Nanobody design against an ABM domain-containing protein

The target is an ABM domain-containing protein from Verrucomicrobiae, possibly one domain of it.

Target sequence: MFAVVVTIKAVSGKADDMIKALENNARHSRQEESCLKWEWSRHVDDPDKFAIYELYTDREAFLAHKASEHFAHWVEESTPCIEEKVAGQYDVTDPDVR

Starting nanobody, numbered sequentially: QVQLQESGGGLVQAGGSLRLSCAASGYISSDTIFGWYRQAPGKEREFVAAILSGDIIEYADSVKGRFTISRDNAKNTVYLQMNSLKPEDTAVYYCAARTADDDYKQYWGQGTQVTVSS

Structure prediction before any mutation:
């Protein structure tokens, strides 16, 4: 499995637009057969901070997600809302298979 | 920093074929995603096709089975083979590219006109 962890600081005043973009991306990503999890969260102290946890069957599934039209739409909608973004890509070495 | 130049548009009769080309320059890598979009008069720009690799390709439902996207990495060129053209395929066709280096920001060509006469 392949995981992606993203943190975002939204531009002041753009949090609602960021949420619309997050909701749309989440809805479409969850329809991808090889996207096992796509969750976004809001920071407990800063309403302009968000986190995204993404889980895919493998790196190729993540690349297909990046190649999708709904991902291109996410980039277009979210980029004006982003002040800072940090993303990491991870191989899952101890998967939760319960 | 990707620059895109479309070619191959023109006038064609319904049922005919065209092949669009898009020459890319600037930073192009194996993880660059190319796409084709189109915009008919009075309509919003719509997705046509995208390619990352021979195994990672997406088509809009309206063109599946008629259009084929491909890429030549040696020439940094992407193609759209359009077969069985219909009058409703009439539009300006735009090449697009996105890469990880710019957080998948989409770059656009200037467009090429395709006109399908009935």
């Amino acid at each position: 499995m392949f995981a992606v962890v993203v943190t975002i600081k939204a531009v002041s005043g753009k949090a609602d637009d960021m949420i619309k973009a997050l909701e749309n991306n989440a809805r479409h990503s969850r329809q991808e057969e090889s996207c096992l999890k796509w969750e976004w969260s809001r920071h407990v102290d800063d309403p302009d901070k968000f986190a995204i946890y993404e889980l895919y069957t493998d790196r190729e599934a993540f690349l297909a997600h990046k190649a999708s039209e709904h991902f291109a739409h996410w980039v277009e909608e979210s980029t004006p809302c982003i002040e800072e973004k940090v993303a990491g890509q991870y191989d899952v070495t101890d998967p939760d298979v319960r | 920093q990707v620059q895109l130049q479309e070619s191959g548009g023109g006038l064609v009769q319904a049922g005919g074929s065209l092949r669009l080309s898009c020459a890319a320059s600037g930073y192009i890598s194996s993880d660059t995603i190319f796409g084709w979009y189109r915009q008919a008069p009075g309509k919003e720009r719509e997705f046509v096709a995208a390619i990352l690799s021979g195994d990672i390709i997406e088509y809009a439902d309206s063109v599946k089975g008629r259009f084929t996207i491909s890429r030549d990495n040696a020439k940094n060129t992407v193609y759209l083979q359009m077969n069985s053209l219909k009058p409703e395929d009439t539009a300006v066709y735009y090449c697009a590219a996105r890469t990880a280096d710019d957080d998948y920001k989409q770059y656009w060509g200037q467009g090429t006109q395709v006109t399908v006469s009935s």

Every structure here is modeled, and every binding outcome is a prediction from those models rather than a measurement.

The first variant changes E to D at position 58 in CDR2 and Y to L at position 104 in CDR3. E58 hydrogen-bonds to the target's E69 backbone, and Y104 rests against its K66 and F71. Compared with the start, the pair is predicted to enhance affinity and becomes the reference, the design that further mutations build on. The pose shifts: D58 keeps the bond and adds target S68, L104 meets I82 and K85, and binder D103 gains a salt bridge to K66, while binder Y37 leaves E69. The new seating may explain the gain, but neither mutation can take sole credit.

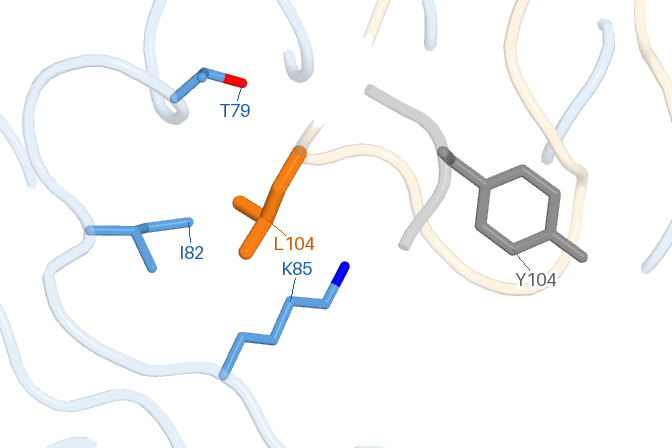
Y to L at position 104 near T79, I82 and K85, with the old binder laid onto the new pose, the old side chain gray, the new one orange and target residues blue. Only one of the repeated predictions is pictured each time, with dashes for its possible hydrogen bonds; the text counts only contacts that most of the models share.

Next is A to L at position 50, where the CDR2 alanine only grazes target A67. With leucine in place, the binder is expected to bind far worse, so A50 stays. No reliable pose emerges, perhaps because there is little room here.

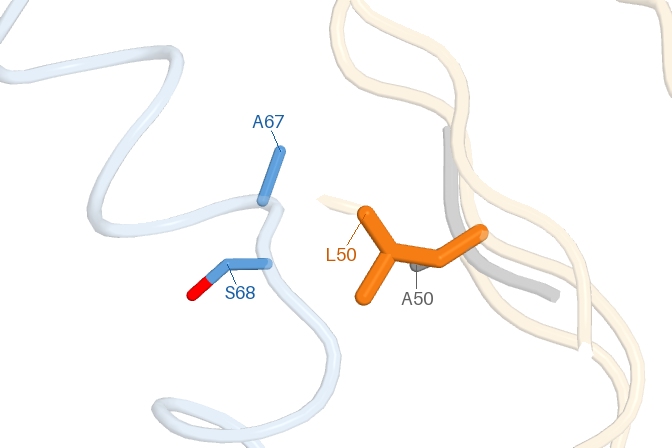
A to L at position 50, beside target A67 and S68.

T to D at position 99 alters a CDR3 residue with no lasting target contact. The predicted consequence is a gain, and this becomes the reference. D99 makes no steady contact either, but salt bridges appear from binder R45 to target E76 and binder D101 to target R59. The effect is probably indirect, perhaps through loop shape.

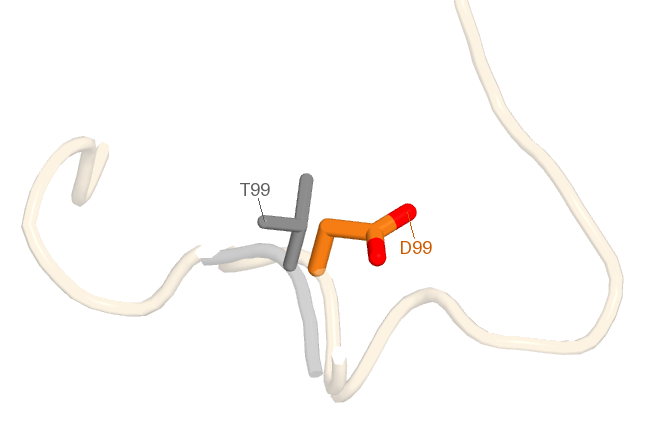
T to D at position 99, with no target residue near enough to draw.

A to P at position 50 comes with R to K at position 98. A50 skims target A67, while R98 in CDR3 bonds to the K66 backbone and lies against F71 and V75. The pair is predicted to reduce affinity sharply and is dropped. The model cannot place the binder confidently. Proline may distort the strand, or lysine may miss arginine's reach and flat guanidinium group.

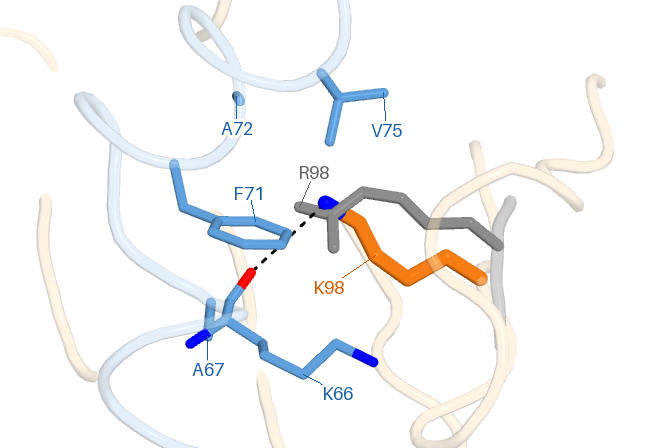
R to K at position 98, with target K66, A67, F71, A72 and V75.

Another variant takes L to V at position 52 and L to Y at position 104. L52 touches target L63, and L104 touches I82 and K85. The binder is expected to bind worse, and both leucines stay. V52 retains L63, and Y104 adds V75, T79 and a hydrogen bond to S78. However, binder R98 loses V75, and binder E44 approaches the like-charged E76 as the R45 bridge breaks. These costs may outweigh the added contacts.

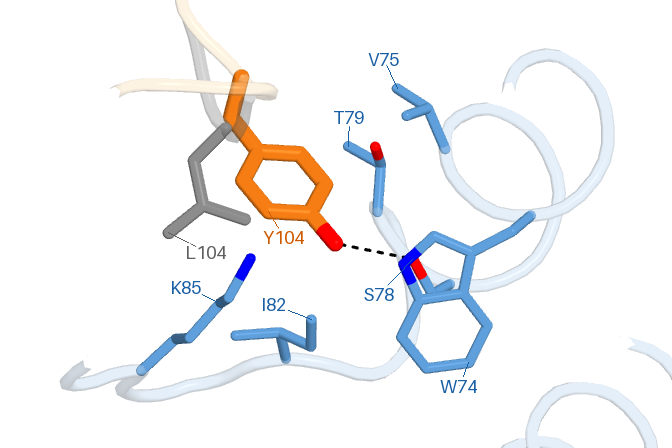
L to Y at position 104, with target W74, V75, S78, T79, I82 and K85.

K to T at position 105 replaces a CDR3 residue without a steady target partner. The modeled effect on binding is about nil, and the reference keeps K105. Threonine finds no partner either, suggesting a position that matters little.

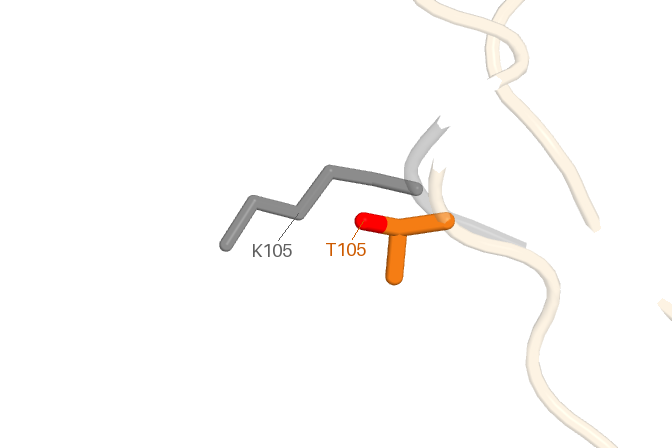
K to T at position 105, with no target residue within drawing range.

D to E at position 58 is paired with D to G at position 103. D58 contacts target S68 and the E69 backbone, while D103 bridges K66 and K85 and touches F71 and V75. Affinity is predicted to fall steeply, and neither is kept. No dependable pose results. Glycine removes the acid between two lysines, a likely cost, though the longer E58 may contribute.

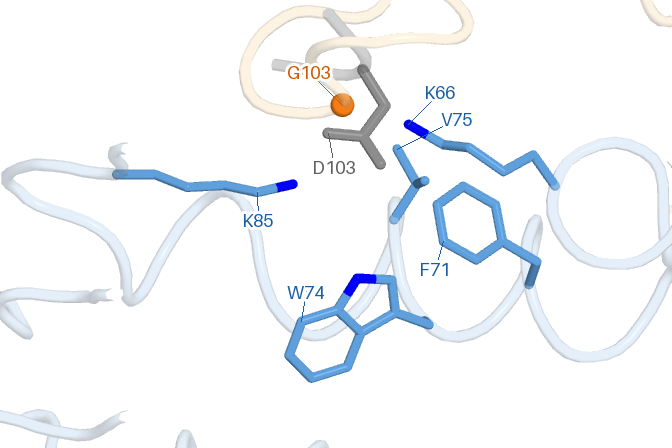
D to G at position 103, with target K66, F71, W74, V75 and K85.

D to E at position 58 is then combined with R to K at position 98, altering the partners of the target's E69 and K66 backbones. This binder is expected to bind much worse and is set aside. Its placement is uncertain. Both mutations conserve charge, so side-chain length and shape probably matter at one or both sites.

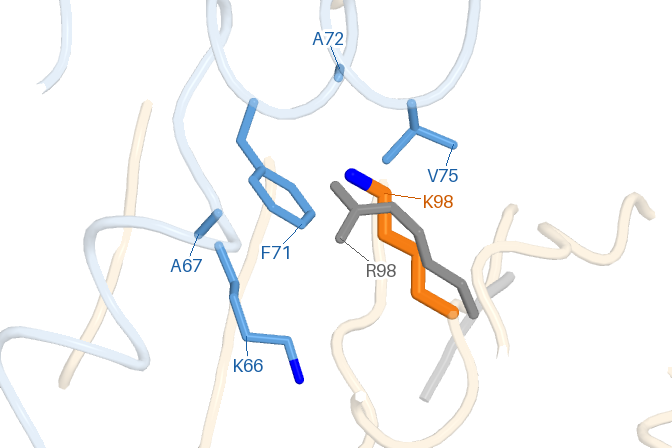
R to K at position 98, near target K66, A67, F71, A72 and V75.

D to L at position 31 in CDR1 accompanies A to V at position 100 in CDR3. D31 forms a salt bridge with target R59, and A100 makes a backbone hydrogen bond to K66. The prediction is a gain, making this the reference. V100 keeps that bond and nestles against F62 and L63, and binder L104 adds T79. L31 only brushes R59, and the R45 and D101 bridges disappear. Hydrophobic burial plausibly outweighs the lost ion pairs, though valine is not tested alone.

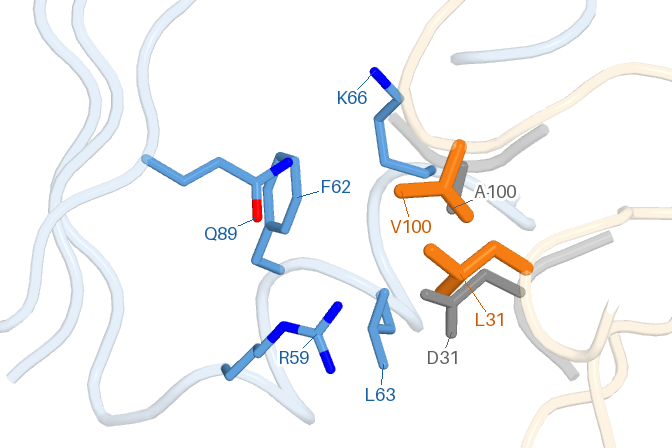
A to V at position 100 and D to L at position 31, with target R59, F62, L63, K66 and Q89.

The next mutations are D to L at position 55 and D to N at position 58. D55 sits near the like-charged target E60, and D58 holds S68 and the E69 backbone. The pair is predicted to reduce affinity and is discarded. L55 has no steady contact, and N58 bonds to the A67 backbone instead. Losing the E69 bond may cost more than relieving the repulsion returns.

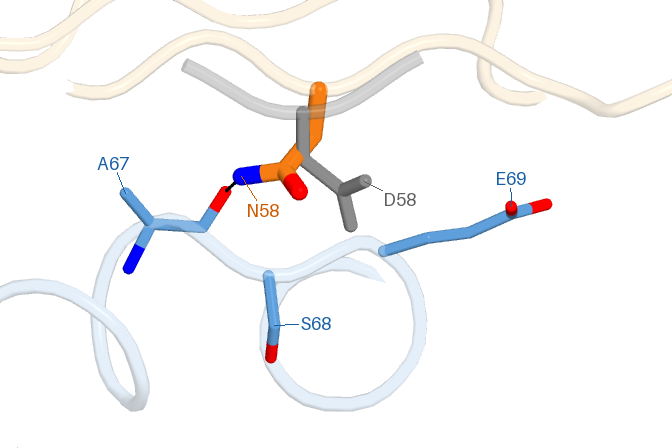
D to N at position 58, with target A67, S68 and E69.

D to N at position 58 also appears with L to Y at position 104. The old residues touch target S68 and E69, and T79, I82 and K85, respectively. The binder is expected to bind far worse, leaving the reference unchanged. N58 retains S68 but trades E69 for A67, and Y104 lacks the I82 contact. Leucine may fit this patch better, though the effects are not separated.

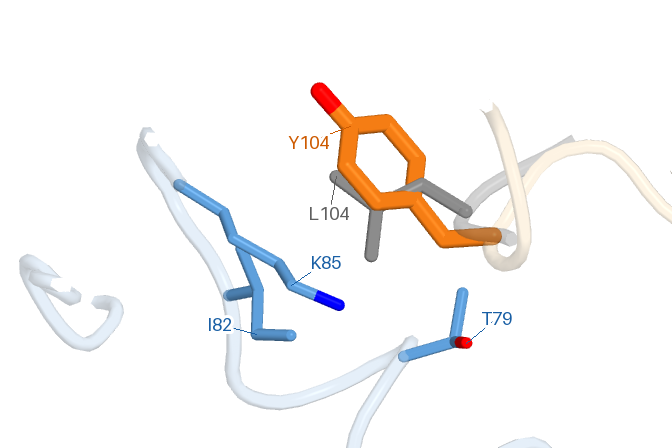
L to Y at position 104, beside target T79, I82 and K85.

L to D at position 31 joins D to N at position 58. L31 just reaches target R59, and D58 engages S68 and E69. The modeled consequence is a loss, and the reference stands. D31 restores the R59 bridge, while N58 again switches to A67. Aspartate can accept a bond from a backbone NH, and asparagine's ability to donate one may redirect it.

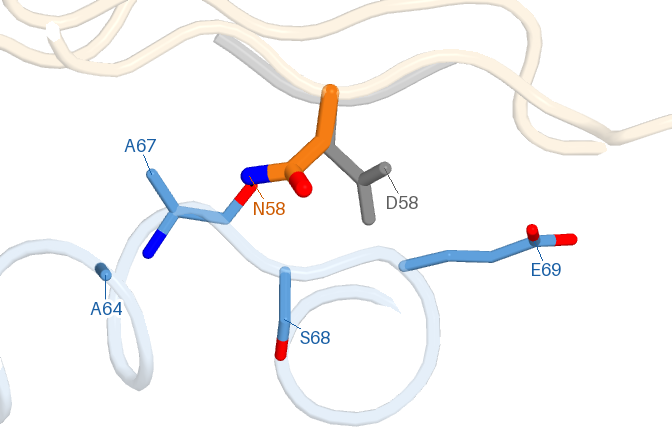
D to N at position 58, with target A64, A67, S68 and E69.

D to N at position 58 is then tried with R to F at position 98. D58 bonds to the target's E69 backbone, and R98 to the K66 backbone while touching F71 and V75. Predicted affinity drops greatly, and neither is retained. N58 turns to A67, F98 keeps only F71, and binder L104 loses T79. A ring apparently cannot replace both backbone bonds.

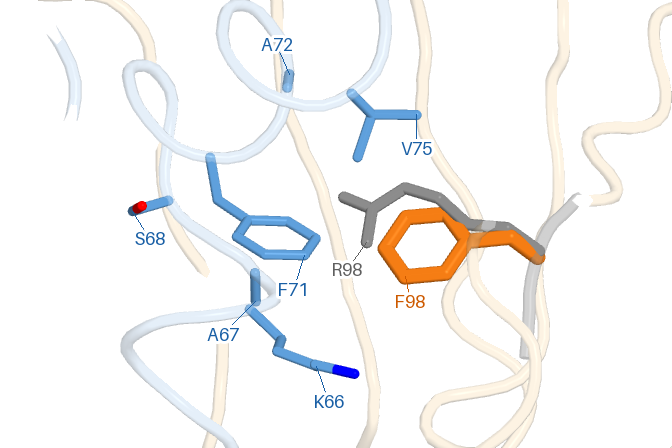
R to F at position 98, with target K66, A67, S68, F71, A72 and V75.

L to R at position 52 changes a residue lying against target L63. With arginine there, the binder is expected to bind far worse, so L52 remains. No convincing pose forms, possibly because a long, charged side chain disrupts this hydrophobic contact.

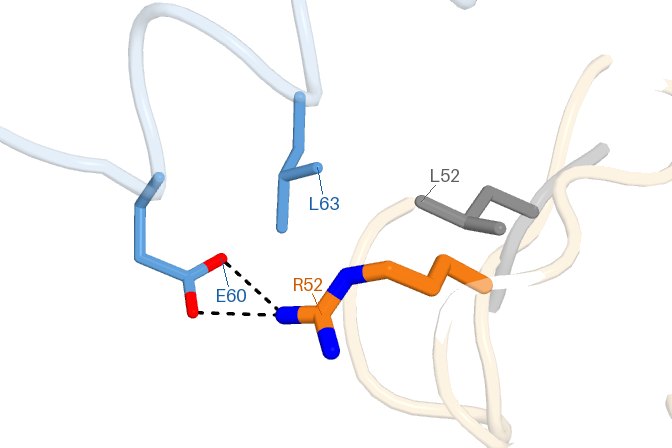
L to R at position 52, near target E60 and L63.

V to L at position 100 comes with D to S at position 103. V100 contacts target F62, L63 and K66, and D103 bridges K66 and K85 beside F71. The prediction is a large loss, and both are dropped. The binder has no well-defined placement. Serine cannot form the bridges, and leucine may be too bulky.

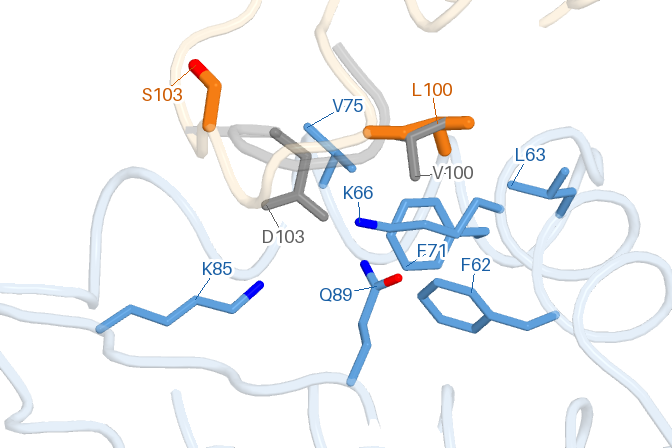
V to L at position 100 and D to S at position 103, with target F62, L63, K66, F71, V75, K85 and Q89.

R to K at position 98 is paired with D to Y at position 103. Both old residues engage target K66 and F71, with R98 also reaching V75 and D103 reaching K85. The pair is predicted to weaken binding severely and is not kept. No trustworthy pose appears, plausibly because both polar anchors to K66 are disturbed.

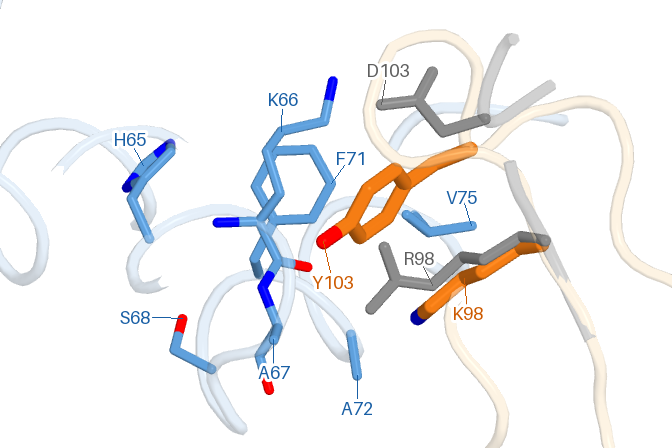
D to Y at position 103 and R to K at position 98, laid onto the earlier design's pose, with target H65, K66, A67, S68, F71, A72 and V75.

The best design carries L31, D58, D99, V100 and L104. It is predicted to bind far better than the start, with a confidently modeled interface.

Final sequence: QVQLQESGGGLVQAGGSLRLSCAASGYISSLTIFGWYRQAPGKEREFVAAILSGDIIDYADSVKGRFTISRDNAKNTVYLQMNSLKPEDTAVYYCAARDVDDDLKQYWGQGTQVTVSS

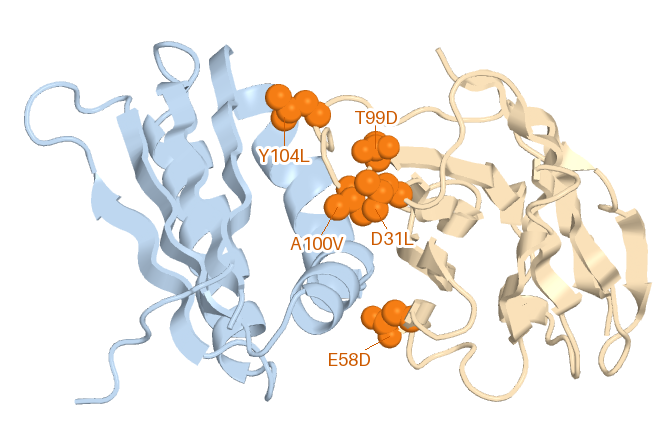
The final complex, with the target pale blue, the binder pale orange and side chains that differ from the start as orange spheres.

The predictions favor a binder that combines specific polar anchors with snug hydrophobic contacts. The anchors are D58 at the target's E69 backbone, R98 at its K66 backbone and D103 between K66 and K85. Every variant replacing one of these fares worse, though always with a second mutation present.

Aliphatic side chains suit the surrounding surface: binder L52 and I56 against target L63, V100 against F62 and L63, and L104 against T79, I82 and K85. Binder I33 and F47 add contacts that remain untested. Aspartate is favored at position 99 without touching the target, while position 105 tolerates threonine.

The models argue against bulk at position 50 and arginine at 52. With less certainty, they also disfavor tyrosine at 104, glutamate or asparagine at 58, lysine or phenylalanine at 98, and a neutral residue at 103.